The target was a MerR family transcriptional regulator from Gammaproteobacteria, or possibly one domain of it: MTRKMQTVIRGEILEEEVVLTLGELCRVCRLPADELLVMVDEGIIEPLERGPTTQWRFHGASVRRVHRAVQLHRDLGVNWAGAALALELLEEMESLRQRLQRLEGHP

The starting binder was a 120-residue nanobody: QVQLVESGGGLVQAGGSLRLSCAASGFLVEDQTMNWFRRAPGKEREFVAAITRKRGLLFYTDSVQGRFTISRDHAKNTVSLQMNSLRPEDTAVYYCAARGAGSPGSEHYWGQGTRVTVSA

The site was largely helical. It combined the target's acidic D34, E35, D41, E42 and E46 with nonpolar side chains such as L22, A33, L37, V38, V40, W56 and W80. The nanobody's CDR2 loop lay along the stretch around target L37 and D41, while CDR3 reached toward target D34, E35, H73 and W80. Residues are numbered sequentially along each chain, not by an antibody scheme.

All structures and outcomes here are computed predictions that have not been tested by experiment. Each step altered the running best, initially the starting binder, and was compared with it.

The first step was L57H, in CDR2, and the modeled complex suggested that it loosened binding. Leucine had rested against target V40, D41 and W56, whereas the histidine variant could not be placed with confidence. A polar ring is plausibly a poorer partner for valine and tryptophan, although there was no reliable structure to confirm this.

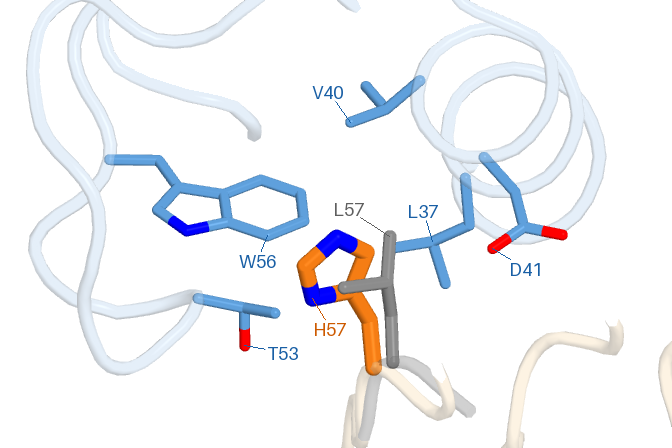
L57H with the old side chain in gray, the new one in orange, and target L37, V40, D41, T53 and W56 in blue. The close-ups each come from a single predicted structure, whose polar contacts are dashed; the discussion ignores those that don't recur across predictions.

For L57F, at the same position, the prediction was essentially unchanged binding. Phenylalanine covered target V40, D41 and W56 just as leucine had. Elsewhere, the backbone of binder L58 gained a hydrogen bond to target T53, while binder R55 came near the like charge of target R50. These effects may have offset each other, and leucine stayed.

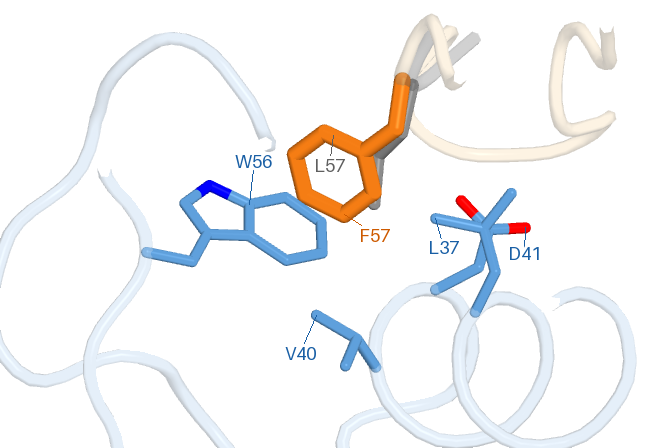
L57F beside target L37, V40, D41 and W56.

P104V, in CDR3, pushed predicted binding neither up nor down. Proline had lain against target H73 and W80, but valine only grazed target G77, and the backbone of binder G105 lost its hydrogen bond to target E35. Those contacts apparently contributed little in this setting. The replacement was not kept.

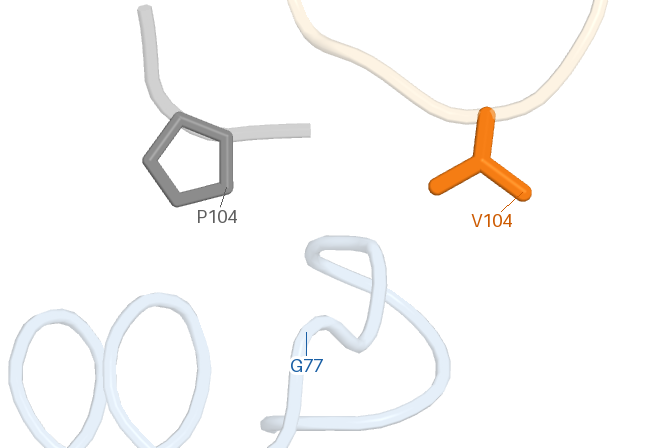
P104V near target G77, with the old binder laid onto the new pose.

After the paired replacements R53K in CDR2 and R99Y in CDR3, the binder was expected to show a gain in affinity. Both arginines had formed salt bridges, R53 with target E42 and R99 with target D34. The new lysine merely brushed target D41 and E42. The tyrosine, however, lay against target E35, V38 and W80 and hydrogen-bonded to E35 and W80, the mixed contacts that a ring tipped with a hydroxyl can offer.

Around these positions, binder F47 gained contact with target A33, binder K54 settled against target E42, and the backbone of binder L58 bonded to target T53. Binder P104 lost target W80, and binder G105 lost its bond to target E35. This step alone could not divide the credit between the two replacements, and both were carried forward.

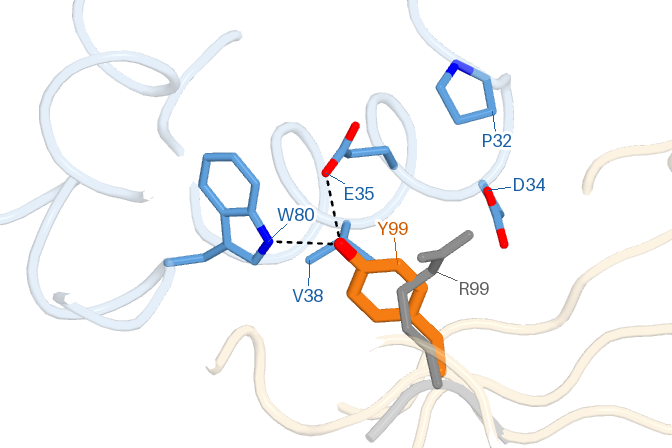
R99Y among target P32, D34, E35, V38 and W80.

Modeling suggested that, upon the reversal Y99R, the binder lost affinity. Tyrosine's fit against target E35, V38 and W80 gave way to an uncertain arrangement. Because binder K53 remained, this comparison isolated position 99 and favored tyrosine there, even though arginine's charge might seem the natural match for an acidic surface. Y99 was retained.

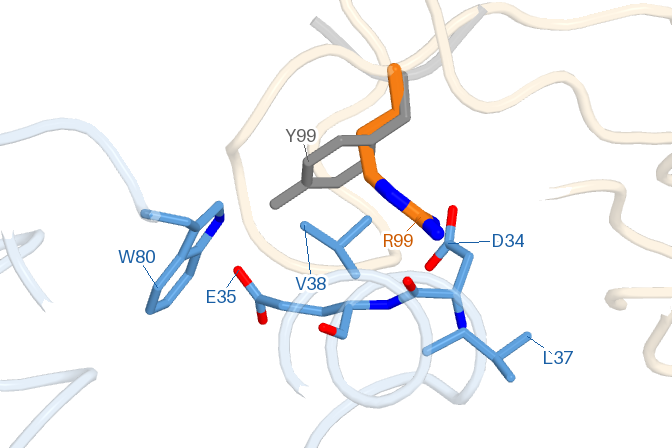
Y99R laid onto the earlier design's pose, with target D34, E35, L37, V38 and W80.

With Y99I, the model pointed to much looser binding, and it found no dependable placement for the variant. Isoleucine is nonpolar, but it is shorter than tyrosine, branches near the backbone, and cannot make side-chain hydrogen bonds to target E35 or W80. Hydrophobic character alone therefore seemed insufficient, and the running best stood.

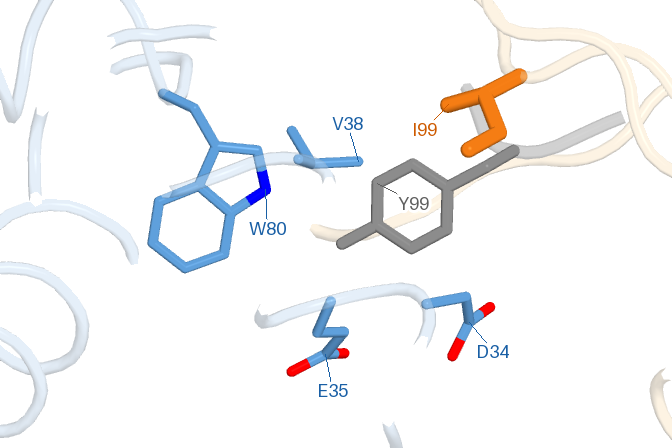
Y99I with target D34, E35, V38 and W80.

L57F was then made on the binder carrying K53 and Y99, and the prediction was enhanced binding. Phenylalanine again met the same target residues as leucine, V40, D41 and W56. The backbone of binder K53 gained a hydrogen bond to target D41, while binder F47 lost contact with target A33. The charge clash seen with the earlier L57F did not appear, which may help explain the difference, though the contacts do not settle it. F57 was carried forward, an example of how a replacement's value can depend on the rest of the binder.

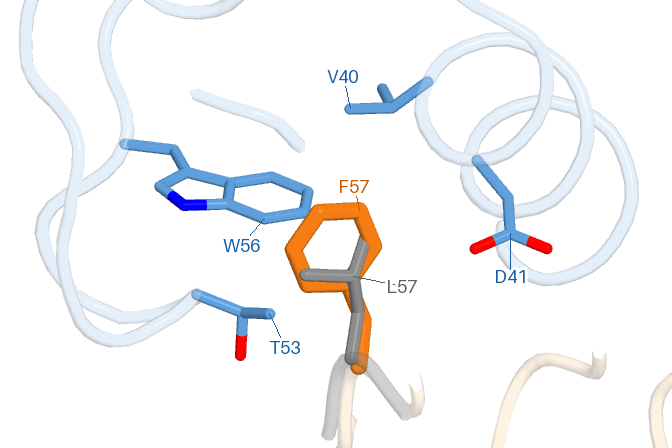
L57F beside target V40, D41, T53 and W56.

R55N, in CDR2, left computed binding about where it was. Arginine had leaned on target D41, bonded to the backbone of target V40 and formed a salt bridge with target E46. Asparagine gave these up, kept the hydrogen bond from its own backbone to D41, and added bonds to that residue's backbone and side chain. The exchange appeared roughly even, and R55 stayed.

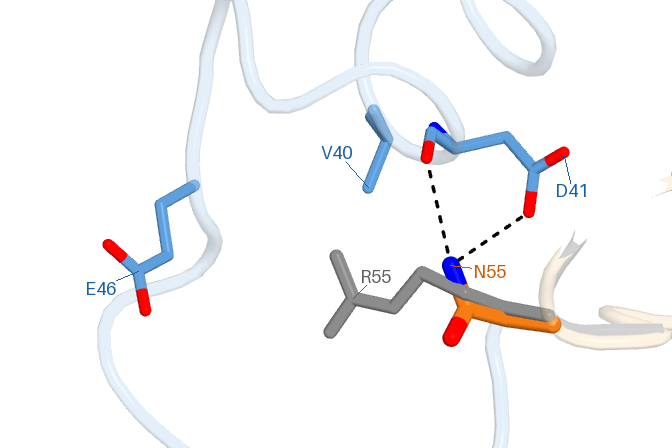
R55N with target V40, D41 and E46.

After T52V, also in CDR2, the binder was predicted to show a large loss in affinity. Threonine had sat against target L37 and D41 and hydrogen-bonded to D41, but the valine variant yielded no trustworthy complex. Valine has nearly the same shape, with a methyl in place of the hydroxyl, so losing the bond to the carboxylate was the likeliest cause. T52 was kept.

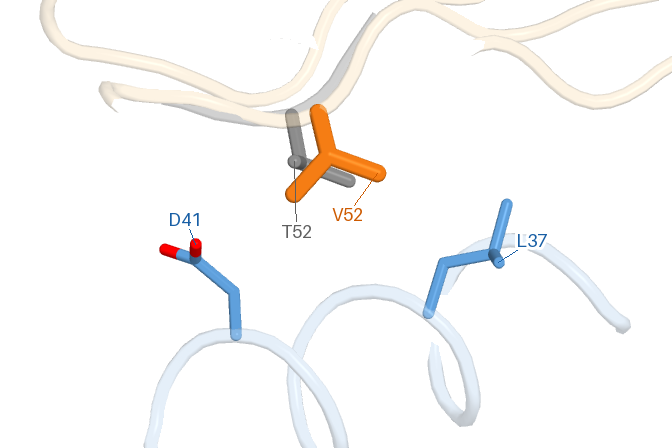
T52V next to target L37 and D41.

Upon T52I, modeling again suggested a steep fall in affinity, with the binder's position unresolved. A larger nonpolar side chain might have offered more surface to target L37, but it could not replace threonine's bond to target D41. Both replacements at position 52 thus pointed to the hydroxyl, and threonine remained.

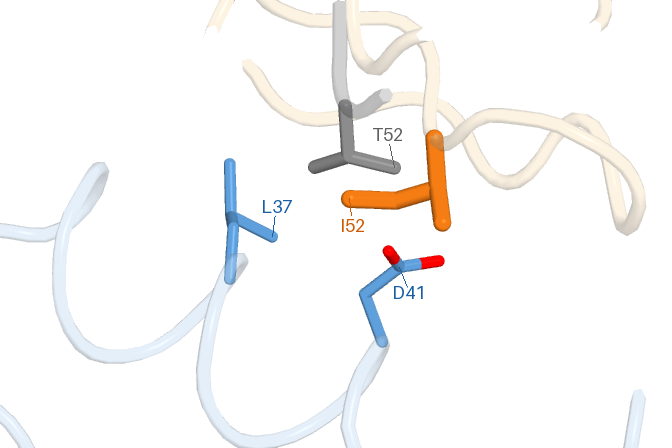
T52I next to target L37 and D41.

The modeled complex indicated that P104W loosened binding. Proline in the running best touched target H73, whereas tryptophan only skimmed target N79. Binder N35 lost contact with target D34, and binder E107 lost a hydrogen bond to target H73, although it also escaped the like charge of target E35. Since valine had been tolerated earlier, the much bulkier ring may have displaced CDR3. Proline stayed.

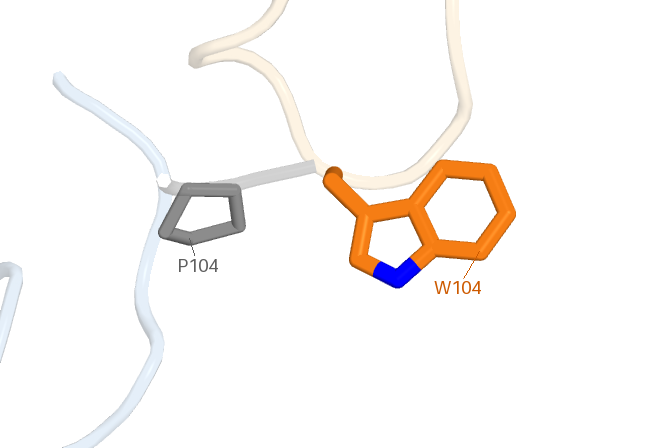
P104W with the old binder laid onto the new pose and no target residue close enough to be drawn.

Y99D drove predicted binding far downward. Tyrosine's contacts with target E35, V38 and W80 gave way to a complex too uncertain to interpret. Aspartate removed the ring and would bring a negative charge near target D34 and E35, probably adding repulsion to the lost packing. Y99 stayed.

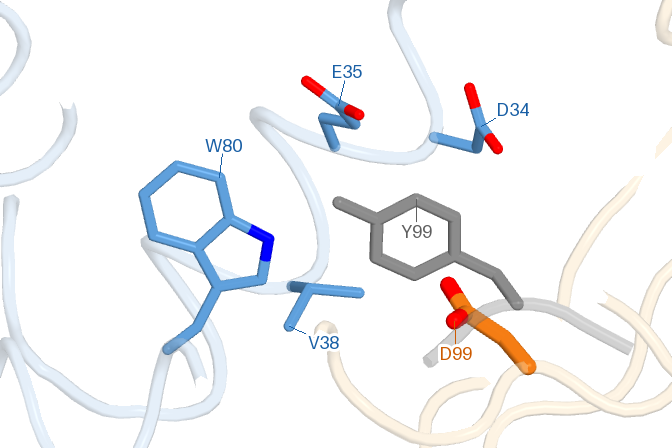
Y99D with target D34, E35, V38 and W80.

For A50N, in CDR2, the prediction was sharply reduced binding. Alanine had made only glancing contact with target L37, and asparagine did little more with target D34 and L37. Elsewhere, binder N35 parted from target D34 and binder P104 from target H73, while binder E107 moved away from target E35. The local contacts do not explain so large an effect, though a bigger, polar group may have disturbed how the binder sat. A50 was retained.

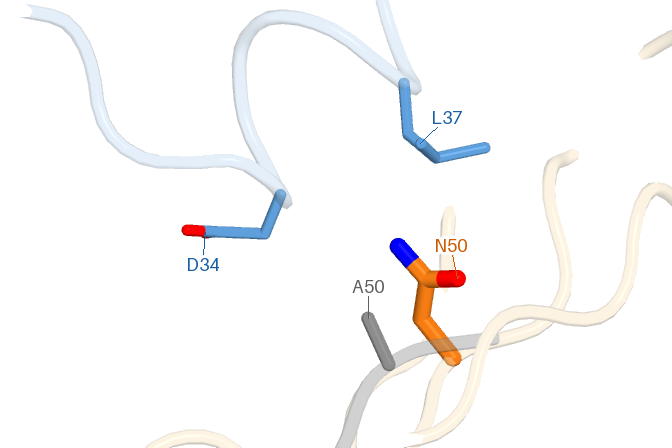
A50N near target D34 and L37.

Together, K54R in CDR2 and Y99I in CDR3 pushed predicted binding far downward. Lysine had lain along target E42 in a salt bridge, its backbone bonded to target D41, and tyrosine had engaged target E35, V38 and W80. No contacts could be assigned reliably in the variant. Y99I had already been very costly alone, so the result said little about arginine at position 54. Neither replacement was kept.

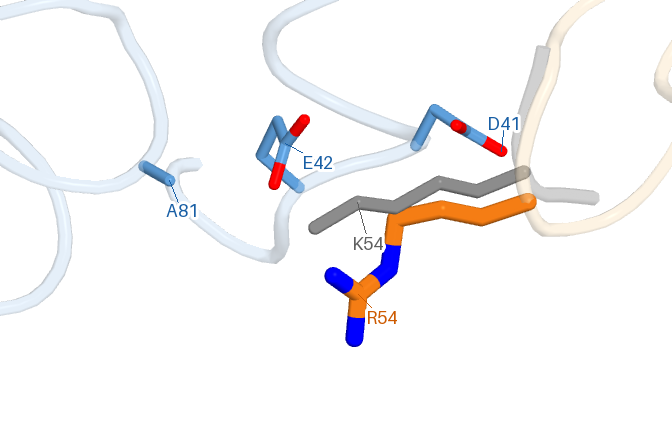
K54R with target D41, E42 and A81.

After F57W, the binder was expected to show a large loss in affinity. Tryptophan kept phenylalanine's contacts with target D41 and W56 but not with V40. Nearby, binder R55 lost both its bond to the backbone of target V40 and its salt bridge with target E46. R55N had given up those interactions at no evident cost, but had formed others in return. The double ring was probably too large for this patch, and F57 remained.

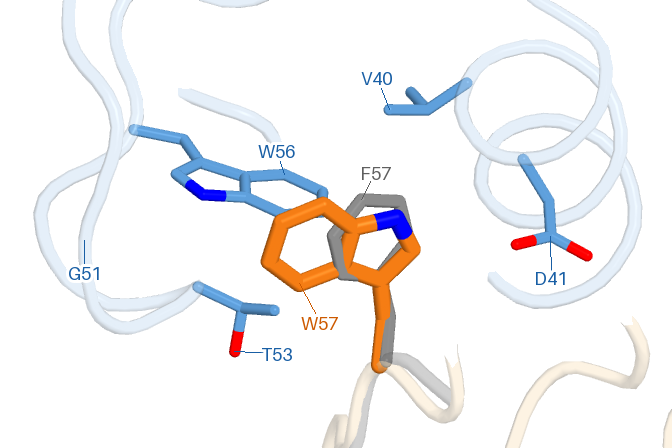
F57W among target V40, D41, G51, T53 and W56.

Modeling suggested that, upon F59L in CDR2, the binder gained affinity. Leucine met the same target residues as phenylalanine, L22, A33 and L37, and binder F57 now also reached target L37. The smaller side chain may have let its neighbor settle closer while still covering the nonpolar patch. L59 was kept.

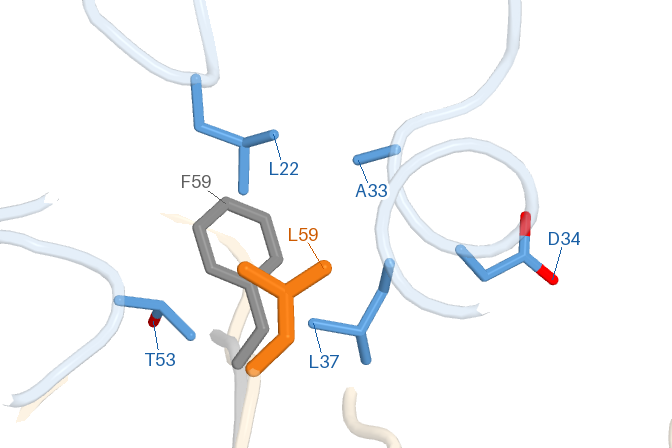
F59L among target L22, A33, D34, L37 and T53.

The best design of the series carried R53K, L57F, F59L and R99Y. It had a confidently modeled interface and was predicted to bind far better than the start.

Its sequence was: QVQLVESGGGLVQAGGSLRLSCAASGFLVEDQTMNWFRRAPGKEREFVAAITKKRGFLLYTDSVQGRFTISRDHAKNTVSLQMNSLRPEDTAVYYCAAYGAGSPGSEHYWGQGTRVTVSA

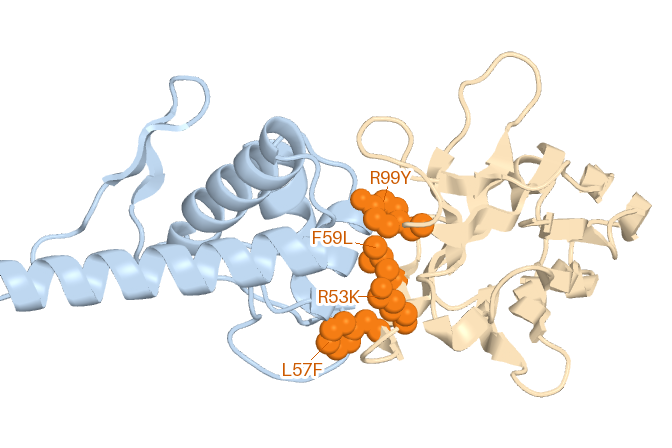
The whole final complex, with the target in pale blue, the binder in pale orange, and side chains that differ from the start as orange spheres.

Overall, the predictions favored a binder that surrounded target D41 with hydrogen bonds and fitted the neighboring nonpolar surfaces closely. In the final CDR2, the T52 hydroxyl and the backbones of K54 and R55 bonded to target D41. Binder K53 and K54 paired with target E42, and R55 with target E46, although asparagine served about equally at position 55. The nonpolar surface formed by target L22, A33, L37, V40 and W56 was best matched by phenylalanine at binder position 57 and leucine at 59. In CDR3, the predictions favored tyrosine at 99, with its ring against target V38 and W80 and its hydrogen bonds to E35 and W80, while position 104 tolerated valine as well as proline.

The predictions argued against purely nonpolar substitutes for binder T52, asparagine in place of the small A50, histidine at 57, the bulk of tryptophan at 57 or 104, and arginine, isoleucine or aspartate at 99.